# Tuning a nanobody against an Actinomycetes DUF4440 protein

The starting design is a 123-residue nanobody that sits against a DUF4440 domain-containing protein from Actinomycetes. Its CDR3 reaches into a hydrophobic pocket, CDR1 and CDR2 meet an adjacent helix, and the framework rests against that helix and a strand.

Target: MTEQMESVDLALEAGQLPGVFARAYNSGSSTAVERLFDQEAIFIAEPGFALSGTELSRSVEETVAKGVPLTATPRHTYVTGDIALLIVDWAMDGTGRDGTPVKVHGTSTDVARRGPDGVWRYLIDSPNGTA

Starting nanobody: EVKLVESGGGLVQPGGSLRLSCAASGGSISDYRMGWYRQTPGKQRDLVADISSSGKIFYGDSVKGRFTISRDNTKNTVYLQMNSLKPEDTAVYYCARINYLMFLTPGGPYNYWGQGTQVTVSS

Structure prediction before any mutation:
């Protein structure tokens, strides 16, 4: 990679993934966020409704476009082999691109998988799974 | 609270056409993405088509070129024109007001689903 090539912020350990996600999201780059998802990833929008592939990408694009600042704090990380369960407390506290202030929080329950490149990516993304 | 009611389903022969309507009440659809999904027993709901508040349209690969989604915000209604119907299009069709945002909030915009309307394509 060239020195001016975008440093790709990636998680080499499962516990790093929530922080990497928050930094990618807060940078405003939907491409950076999409890179953090496994090719087989699903996003659980609600029980019985999961998005994958193009729909997941569009969900990322819309979320990044709203641009409300995100904080993600790992609560628990459980790793076995190439699979991890992540329990992460998140908050959105700030003003989005439309100028509307937002103050909300939740706890995600996510599964991550380590790829053959050694990088951890979301396999099941469930940001509202404890709701 | 928004209510979505689908209509226009039924039995049709292969090659036929149907037009589905989705009437919304209890809230406006004007600022929201609206979509049609379909489901067969034992399977997840599949995206058929959606249309953004600004009129941008996306079609699932299996219906592209045969189906047309449209909206009439003054009537608070979404439509799906289905042409060249195939037996594989047989399903329950659901209208939805979709929020694709990954971080939903209590009291914030939610996905809302209609009750569904059956479309059956067979001879």
């Amino acid at each position: 990679m060239t020195e001016q090539m975008e440093s790709v912020d990636l998680a080499l350990e499962a516990g790093q993934l929530p922080g990497v996600f928050a930094r990618a999201y807060n940078s405003g780059s939907s491409t950076a966020v999409e890179r953090l998802f496994d090719q087989e990833a699903i996003f659980i929008a609600e029980p019985g409704f999961a998005l994958s592939g193009t729909e997941l990408s569009r969900s990322v694009e819309e979320t990044v476009a709203k641009g409300v600042p995100l904080t993600a704090t790992p609560r628990h990380t459980y790793v076995t082999g190439d699979i991890a369960l992540l329990i992460v407390d998140w908050a959105m506290d700030g003003t989005g691109r439309d100028g509307t202030p937002v103050k909300v929080h939740g706890t995600s329950t996510d599964v991550a998988r380590r790829g053959p490149d050694g990088v951890w990516r979301y396999l099941i993304d469930s940001p509202n799974g404890t709701a | 609270e928004v209510k979505l009611v689908e209509s226009g389903g039924g039995l049709v022969q292969p090659g036929g056409s149907l037009r589905l309507s989705c009437a919304a009440s209890g809230g406006s659809i004007s600022d929201y993405r609206m979509g049609w999904y379909r489901q067969t027993p034992g399977k997840q709901r599949d995206l058929v088509a959606d249309i953004s508040s600004s009129g941008k349209i996306f079609y699932g690969d299996s219906v592209k070129g045969r189906f047309t989604i449209s909206r009439d915000n003054t009537k608070n209604t979404v439509y799906l024109q289905m042409n060249s119907l195939k037996p594989e299009d047989t399903a329950v069709y659901y209208c939805a007001r979709i929020n694709y945002l990954m971080f939903l909030t209590p009291g914030g915009p939610y996905n809302y689903w209609g009750q569904g309307t059956q479309v059956t394509v067979s001879s």

All structures and binding outcomes here are computed, not measured. Numbering runs sequentially along each chain, with no antibody scheme, and residues belong to the binder unless labelled as the target's. Each mutant is compared with the template it is built on, the best design so far.

## 1. D50Y

D50 in CDR2 forms a salt bridge with target R58. With D50Y, the binder is predicted to hold the target far less firmly. The mutant cannot be placed reliably, but trading a charge partner for a bulky neutral ring is a plausible cause.

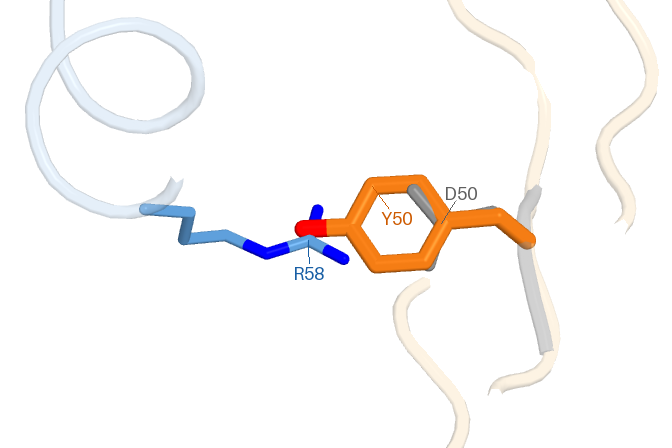
D50Y overlaid on the template's pose near target R58, with the old side chain gray, the new one orange and target residues blue. Throughout, dashed lines are the polar contacts of just the one model drawn; a bond that most other predictions lack is treated as absent in the text.

## 2. R33S

R33 in CDR1 pairs with target E62 but sits near the positive target R58. Provided R33S is present, the modelled hold tightens. Serine hydrogen-bonds to target R58, and Y100 gains contact with target E55. Relieving the repulsion probably outweighs losing the salt bridge. R33S joins the template.

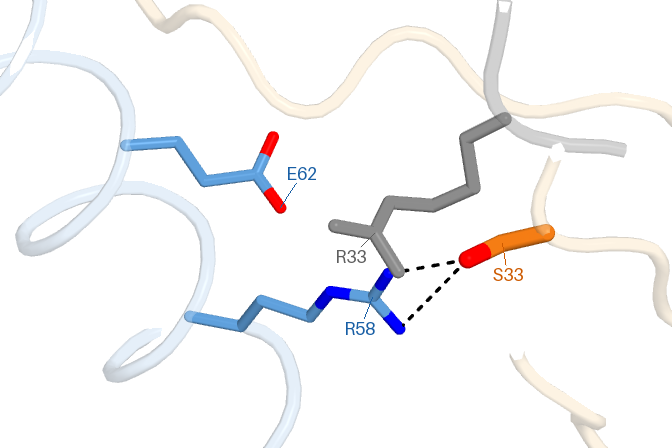
R33S with target R58 and E62.

## 3. L104N

L104 in CDR3 lies against target N128. After L104N, the binder shows a predicted gain in affinity. N104 makes a backbone hydrogen bond with target N128, while M102 loses its own. P106 shifts from target V104 to target H105 and N128, and Y110 also bonds to the latter. A polar residue seems to seat the loop better, and the change is kept.

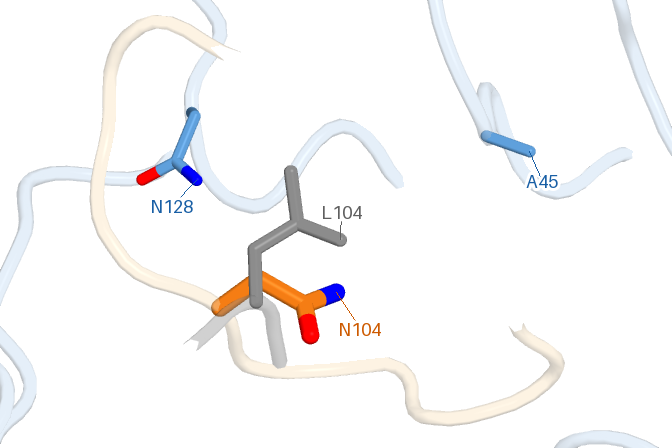
L104N with target A45 and N128.

## 4. S52N

S52 in CDR2 only grazes target R58. The computed effect of S52N on binding is roughly neutral. Asparagine brushes target R58 and E62, probably too lightly to matter. The template keeps serine.

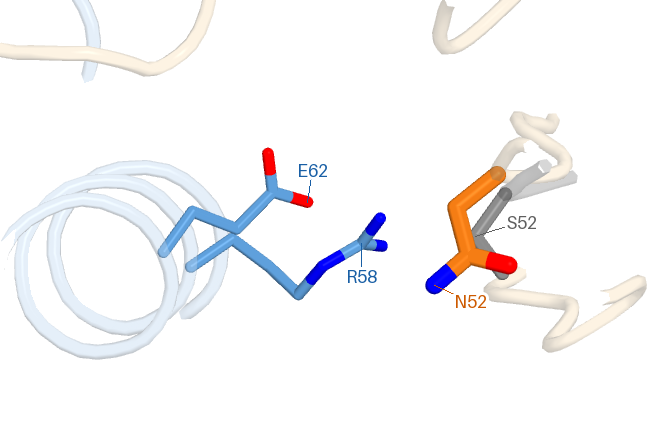
S52N with target R58 and E62.

## 5. N111G

N111 in CDR3 rests on target E46 and F49, hydrogen-bonding to the glutamate through both backbone and side chain. If N111G is introduced, the target is expected to find the binder a much looser partner. Glycine makes no lasting contact, and W113 loses its bond to target E46 too. Asparagine likely organizes this polar patch.

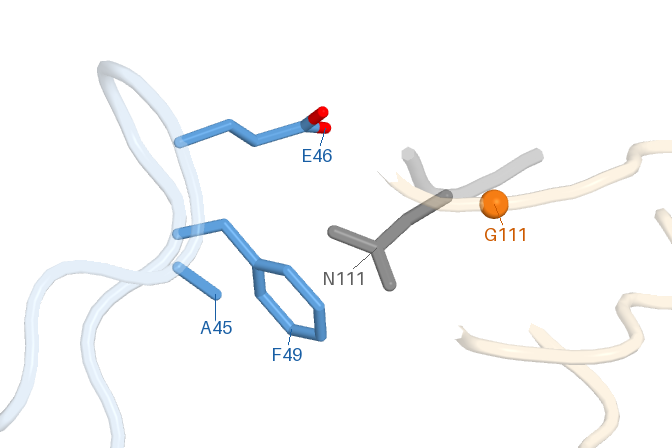
N111G with target A45, E46 and F49.

## 6. F58I

F58 in CDR2 leans on target T54 and R58. With F58I, the binder is predicted to hold the target more firmly. Isoleucine keeps both contacts and adds target E55. K56 gains a backbone hydrogen bond with target R58 as S33 loses its bond there. The smaller, branched side chain may fit the helix better, even though D50 now lies near the like-charged target E55. F58I is carried forward.

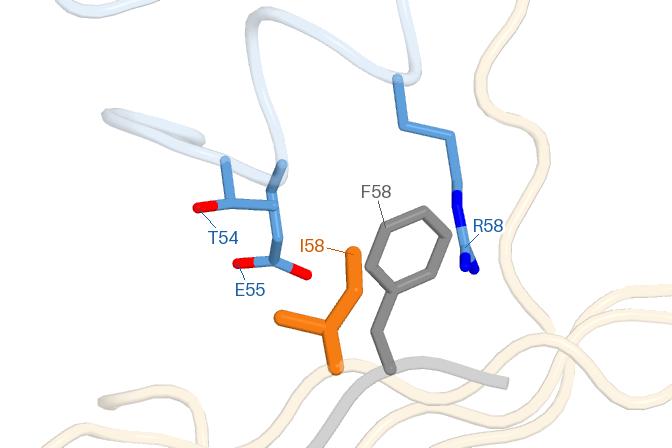
F58I with target T54, E55 and R58.

## 7. Y110F

Y110 in CDR3 hydrogen-bonds to target N128. Provided Y110F is present, the modelled hold loosens. Phenylalanine finds no stable partner, P106 leaves target N128, and N111 loses its backbone bond to target E46. A wholly nonpolar ring seems a poor match for this polar spot.

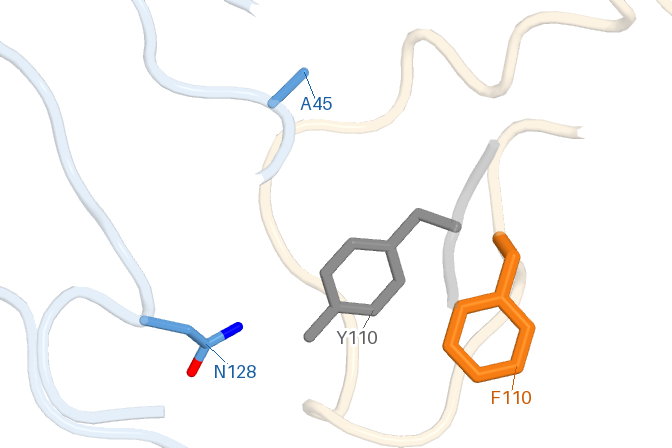
Y110F with target A45 and N128.

## 8. N111A

The template's N111 still bonds to target E46 and touches target F49. After N111A, the binder shows a large loss in predicted affinity. Alanine keeps only the contact with target F49, and new packing of Y110 against target A45 and E46 does not compensate. As with glycine, the missing hydrogen bonds are the likely cost.

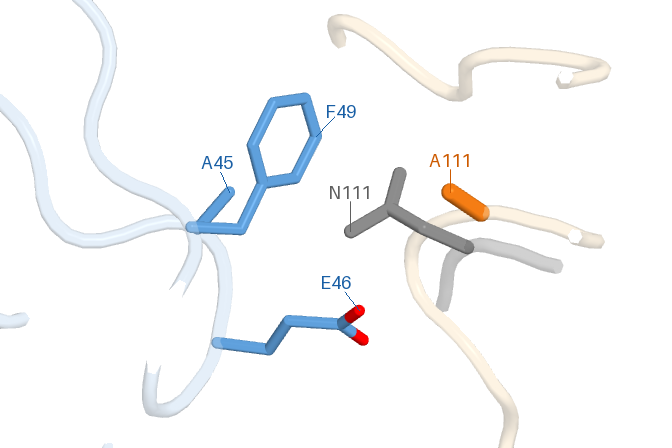
N111A with target A45, E46 and F49.

## 9. P106T

P106 in CDR3 sits against target H105 and N128. The computed effect of P106T on binding is detrimental. Threonine keeps neither contact, Y110 loses its bond to target N128, and N111 loses its backbone bond to target E46. Proline's constrained ring may hold the loop in shape.

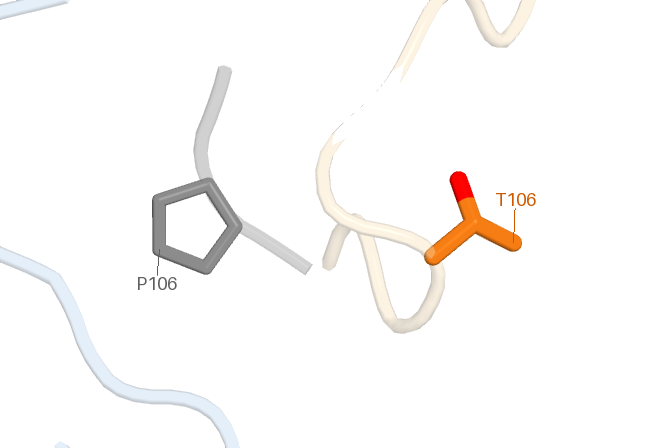
P106T, with the template overlaid on the mutant's pose and no target residue near enough to draw.

## 10. M102T

M102 in CDR3 nestles among target F37, F43, S59, V60 and T63. If M102T is introduced, the target is expected to find the binder a far looser partner. Threonine retains the backbone bond to target T63 but reaches only that residue and target F43. F103 also slips away from target F21, L70 and P127. The pocket apparently needs a longer hydrophobic side chain.

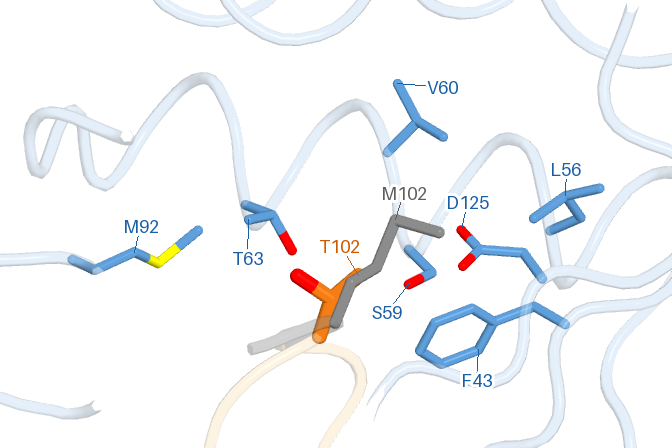
M102T with target residues including F43, S59, V60 and T63.

## 11. T105Y

T105 in CDR3 just skims target V104 and N128. With T105Y, the binder is predicted to hold the target less firmly. Tyrosine lies against target V102 and V104, but N104 and P106 lose their interactions with target N128. The added bulk probably pulls the loop out of position.

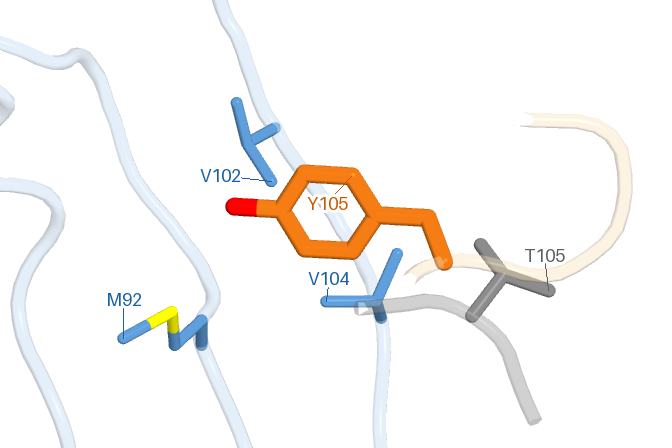
T105Y with target M92, V102 and V104.

## 12. F103Y

F103 in CDR3 is surrounded by target F21, T63, L70, W90, M92 and P127. Provided F103Y is present, the modelled hold stays about the same. Tyrosine keeps all those neighbors, suggesting that the ring does the work and the hydroxyl is merely tolerated. The template retains phenylalanine.

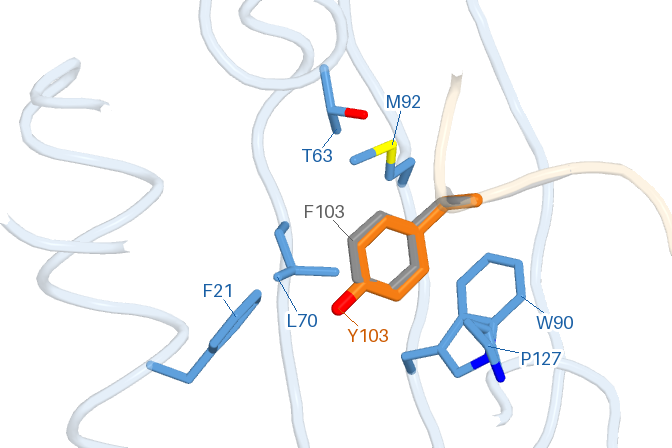
F103Y with target F21, T63, L70, W90, M92 and P127.

## 13. L101V

L101 in CDR3 lies along target E62 and K66. After L101V, predicted affinity is about level with the template's. Valine touches the same residues, so a shorter aliphatic group seems sufficient, despite some lost contact at M102 and N111. Leucine stays.

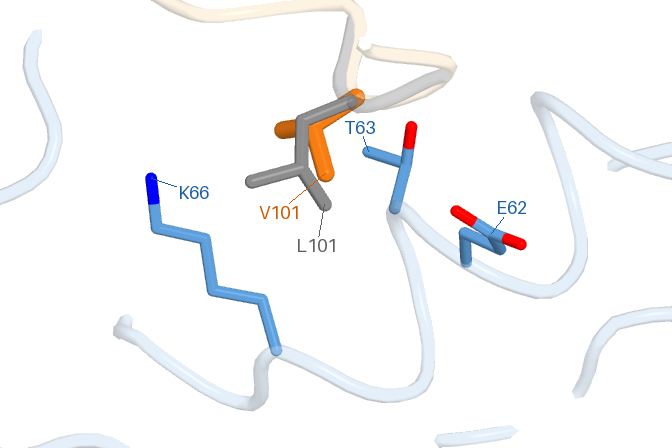
L101V with target E62, T63 and K66.

## 14. T105I

T105 has only glancing contact with target V104 and N128. The computed effect of T105I on binding is unfavorable. Isoleucine presses on target V104, but N104 and P106 again disengage from target N128, and K56 loses its bond to target R58. As with tyrosine, extra packing seems to come at the expense of the loop's seating.

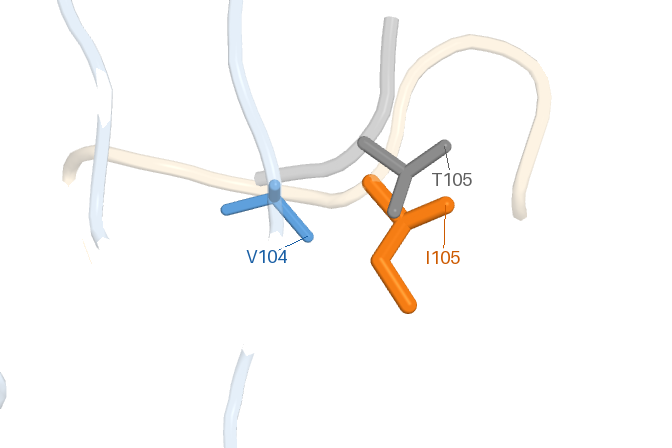
T105I with target V104.

## 15. Y110H

Y110 offers its hydroxyl to target N128. If Y110H is introduced, the target is expected to find the binder an essentially unchanged partner. Histidine makes no persistent contact, and N111 loses its backbone bond to target E46. Phenylalanine shares those losses, so that bond and the one to target N128 cannot alone explain the difference. Histidine's polarity may help. The template keeps tyrosine.

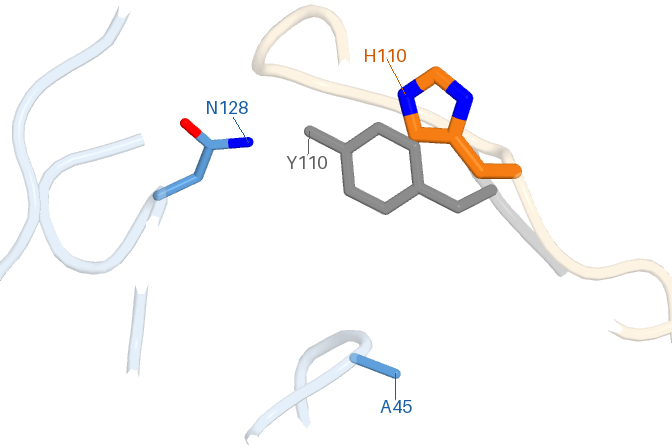
Y110H with target A45 and N128.

## 16. N104M

N104 makes a backbone hydrogen bond with target N128. With N104M, the binder is predicted to hold the target less firmly. The bond disappears, and methionine only brushes target W90 and N128. Like the original leucine, a hydrophobic side chain seems less able to set up this backbone geometry.

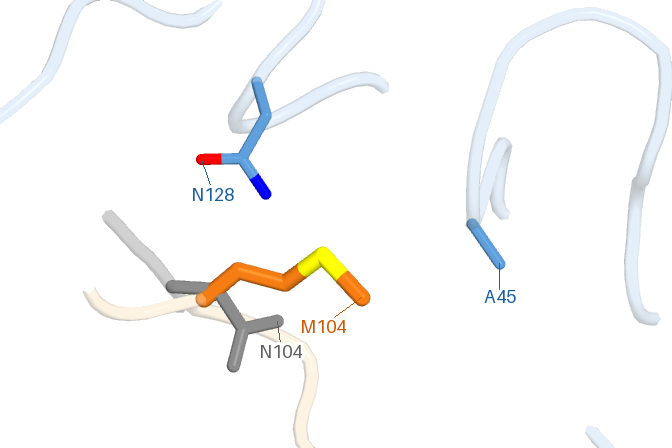
N104M with target A45 and N128.

## 17. P106A

The ring of P106 rests on target H105 and N128. Provided P106A is present, the modelled hold loosens. Alanine loses both contacts and N111 gives up part of its contact with target E46, although M102 regains a backbone bond to target N128. Together with threonine, this points to a need for proline's shape and rigidity.

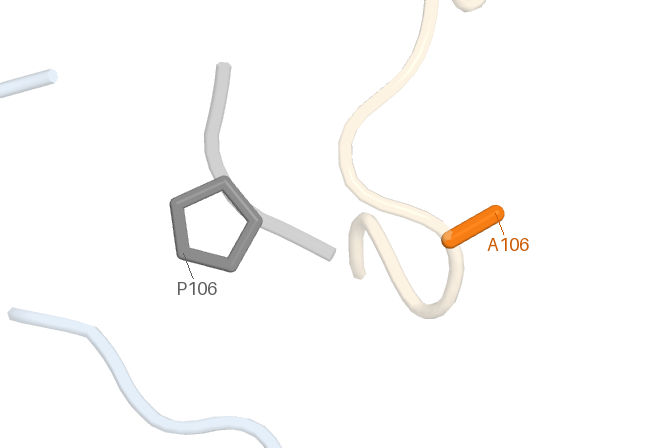
P106A, with the template overlaid on the mutant's pose and no target residue near enough to draw.

## The best design and what the target wants

The best design is R33S+L104N+F58I. It has a confidently modelled interface and is predicted to bind far better than the start.

Final nanobody: EVKLVESGGGLVQPGGSLRLSCAASGGSISDYSMGWYRQTPGKQRDLVADISSSGKIIYGDSVKGRFTISRDNTKNTVYLQMNSLKPEDTAVYYCARINYLMFNTPGGPYNYWGQGTQVTVSS

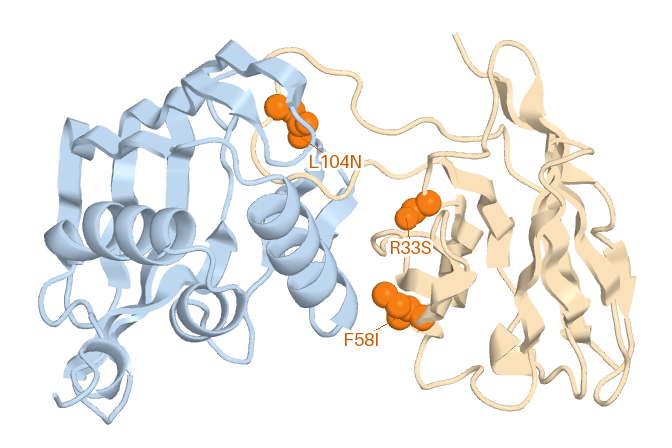
The final complex, with the target pale blue, the binder pale orange and the side chains changed by R33S+L104N+F58I as orange spheres.

The predictions favor a hydrophobic CDR3 anchor: a long side chain like methionine at 102 and an aromatic ring, phenylalanine or tyrosine, at 103. Leucine or valine serves at 101. Around that anchor they favor asparagine at 111 for target E46, and a loop seated on target N128, with asparagine at 104, a small residue like threonine at 105, proline at 106 and a polar ring at 110. Along the target's helix, they favor aspartate at 50 for target R58, a small neutral residue at 33 and isoleucine at 58. Y37, L47, I98, Y100 and W113 also line the interface, though no mutant tests them.

The predictions argue most strongly against shortening M102, stripping N111 of its amide or replacing D50 with a bulky neutral ring. They also discourage positive charge beside target R58, large hydrophobic side chains at 104 or 105, and giving up P106.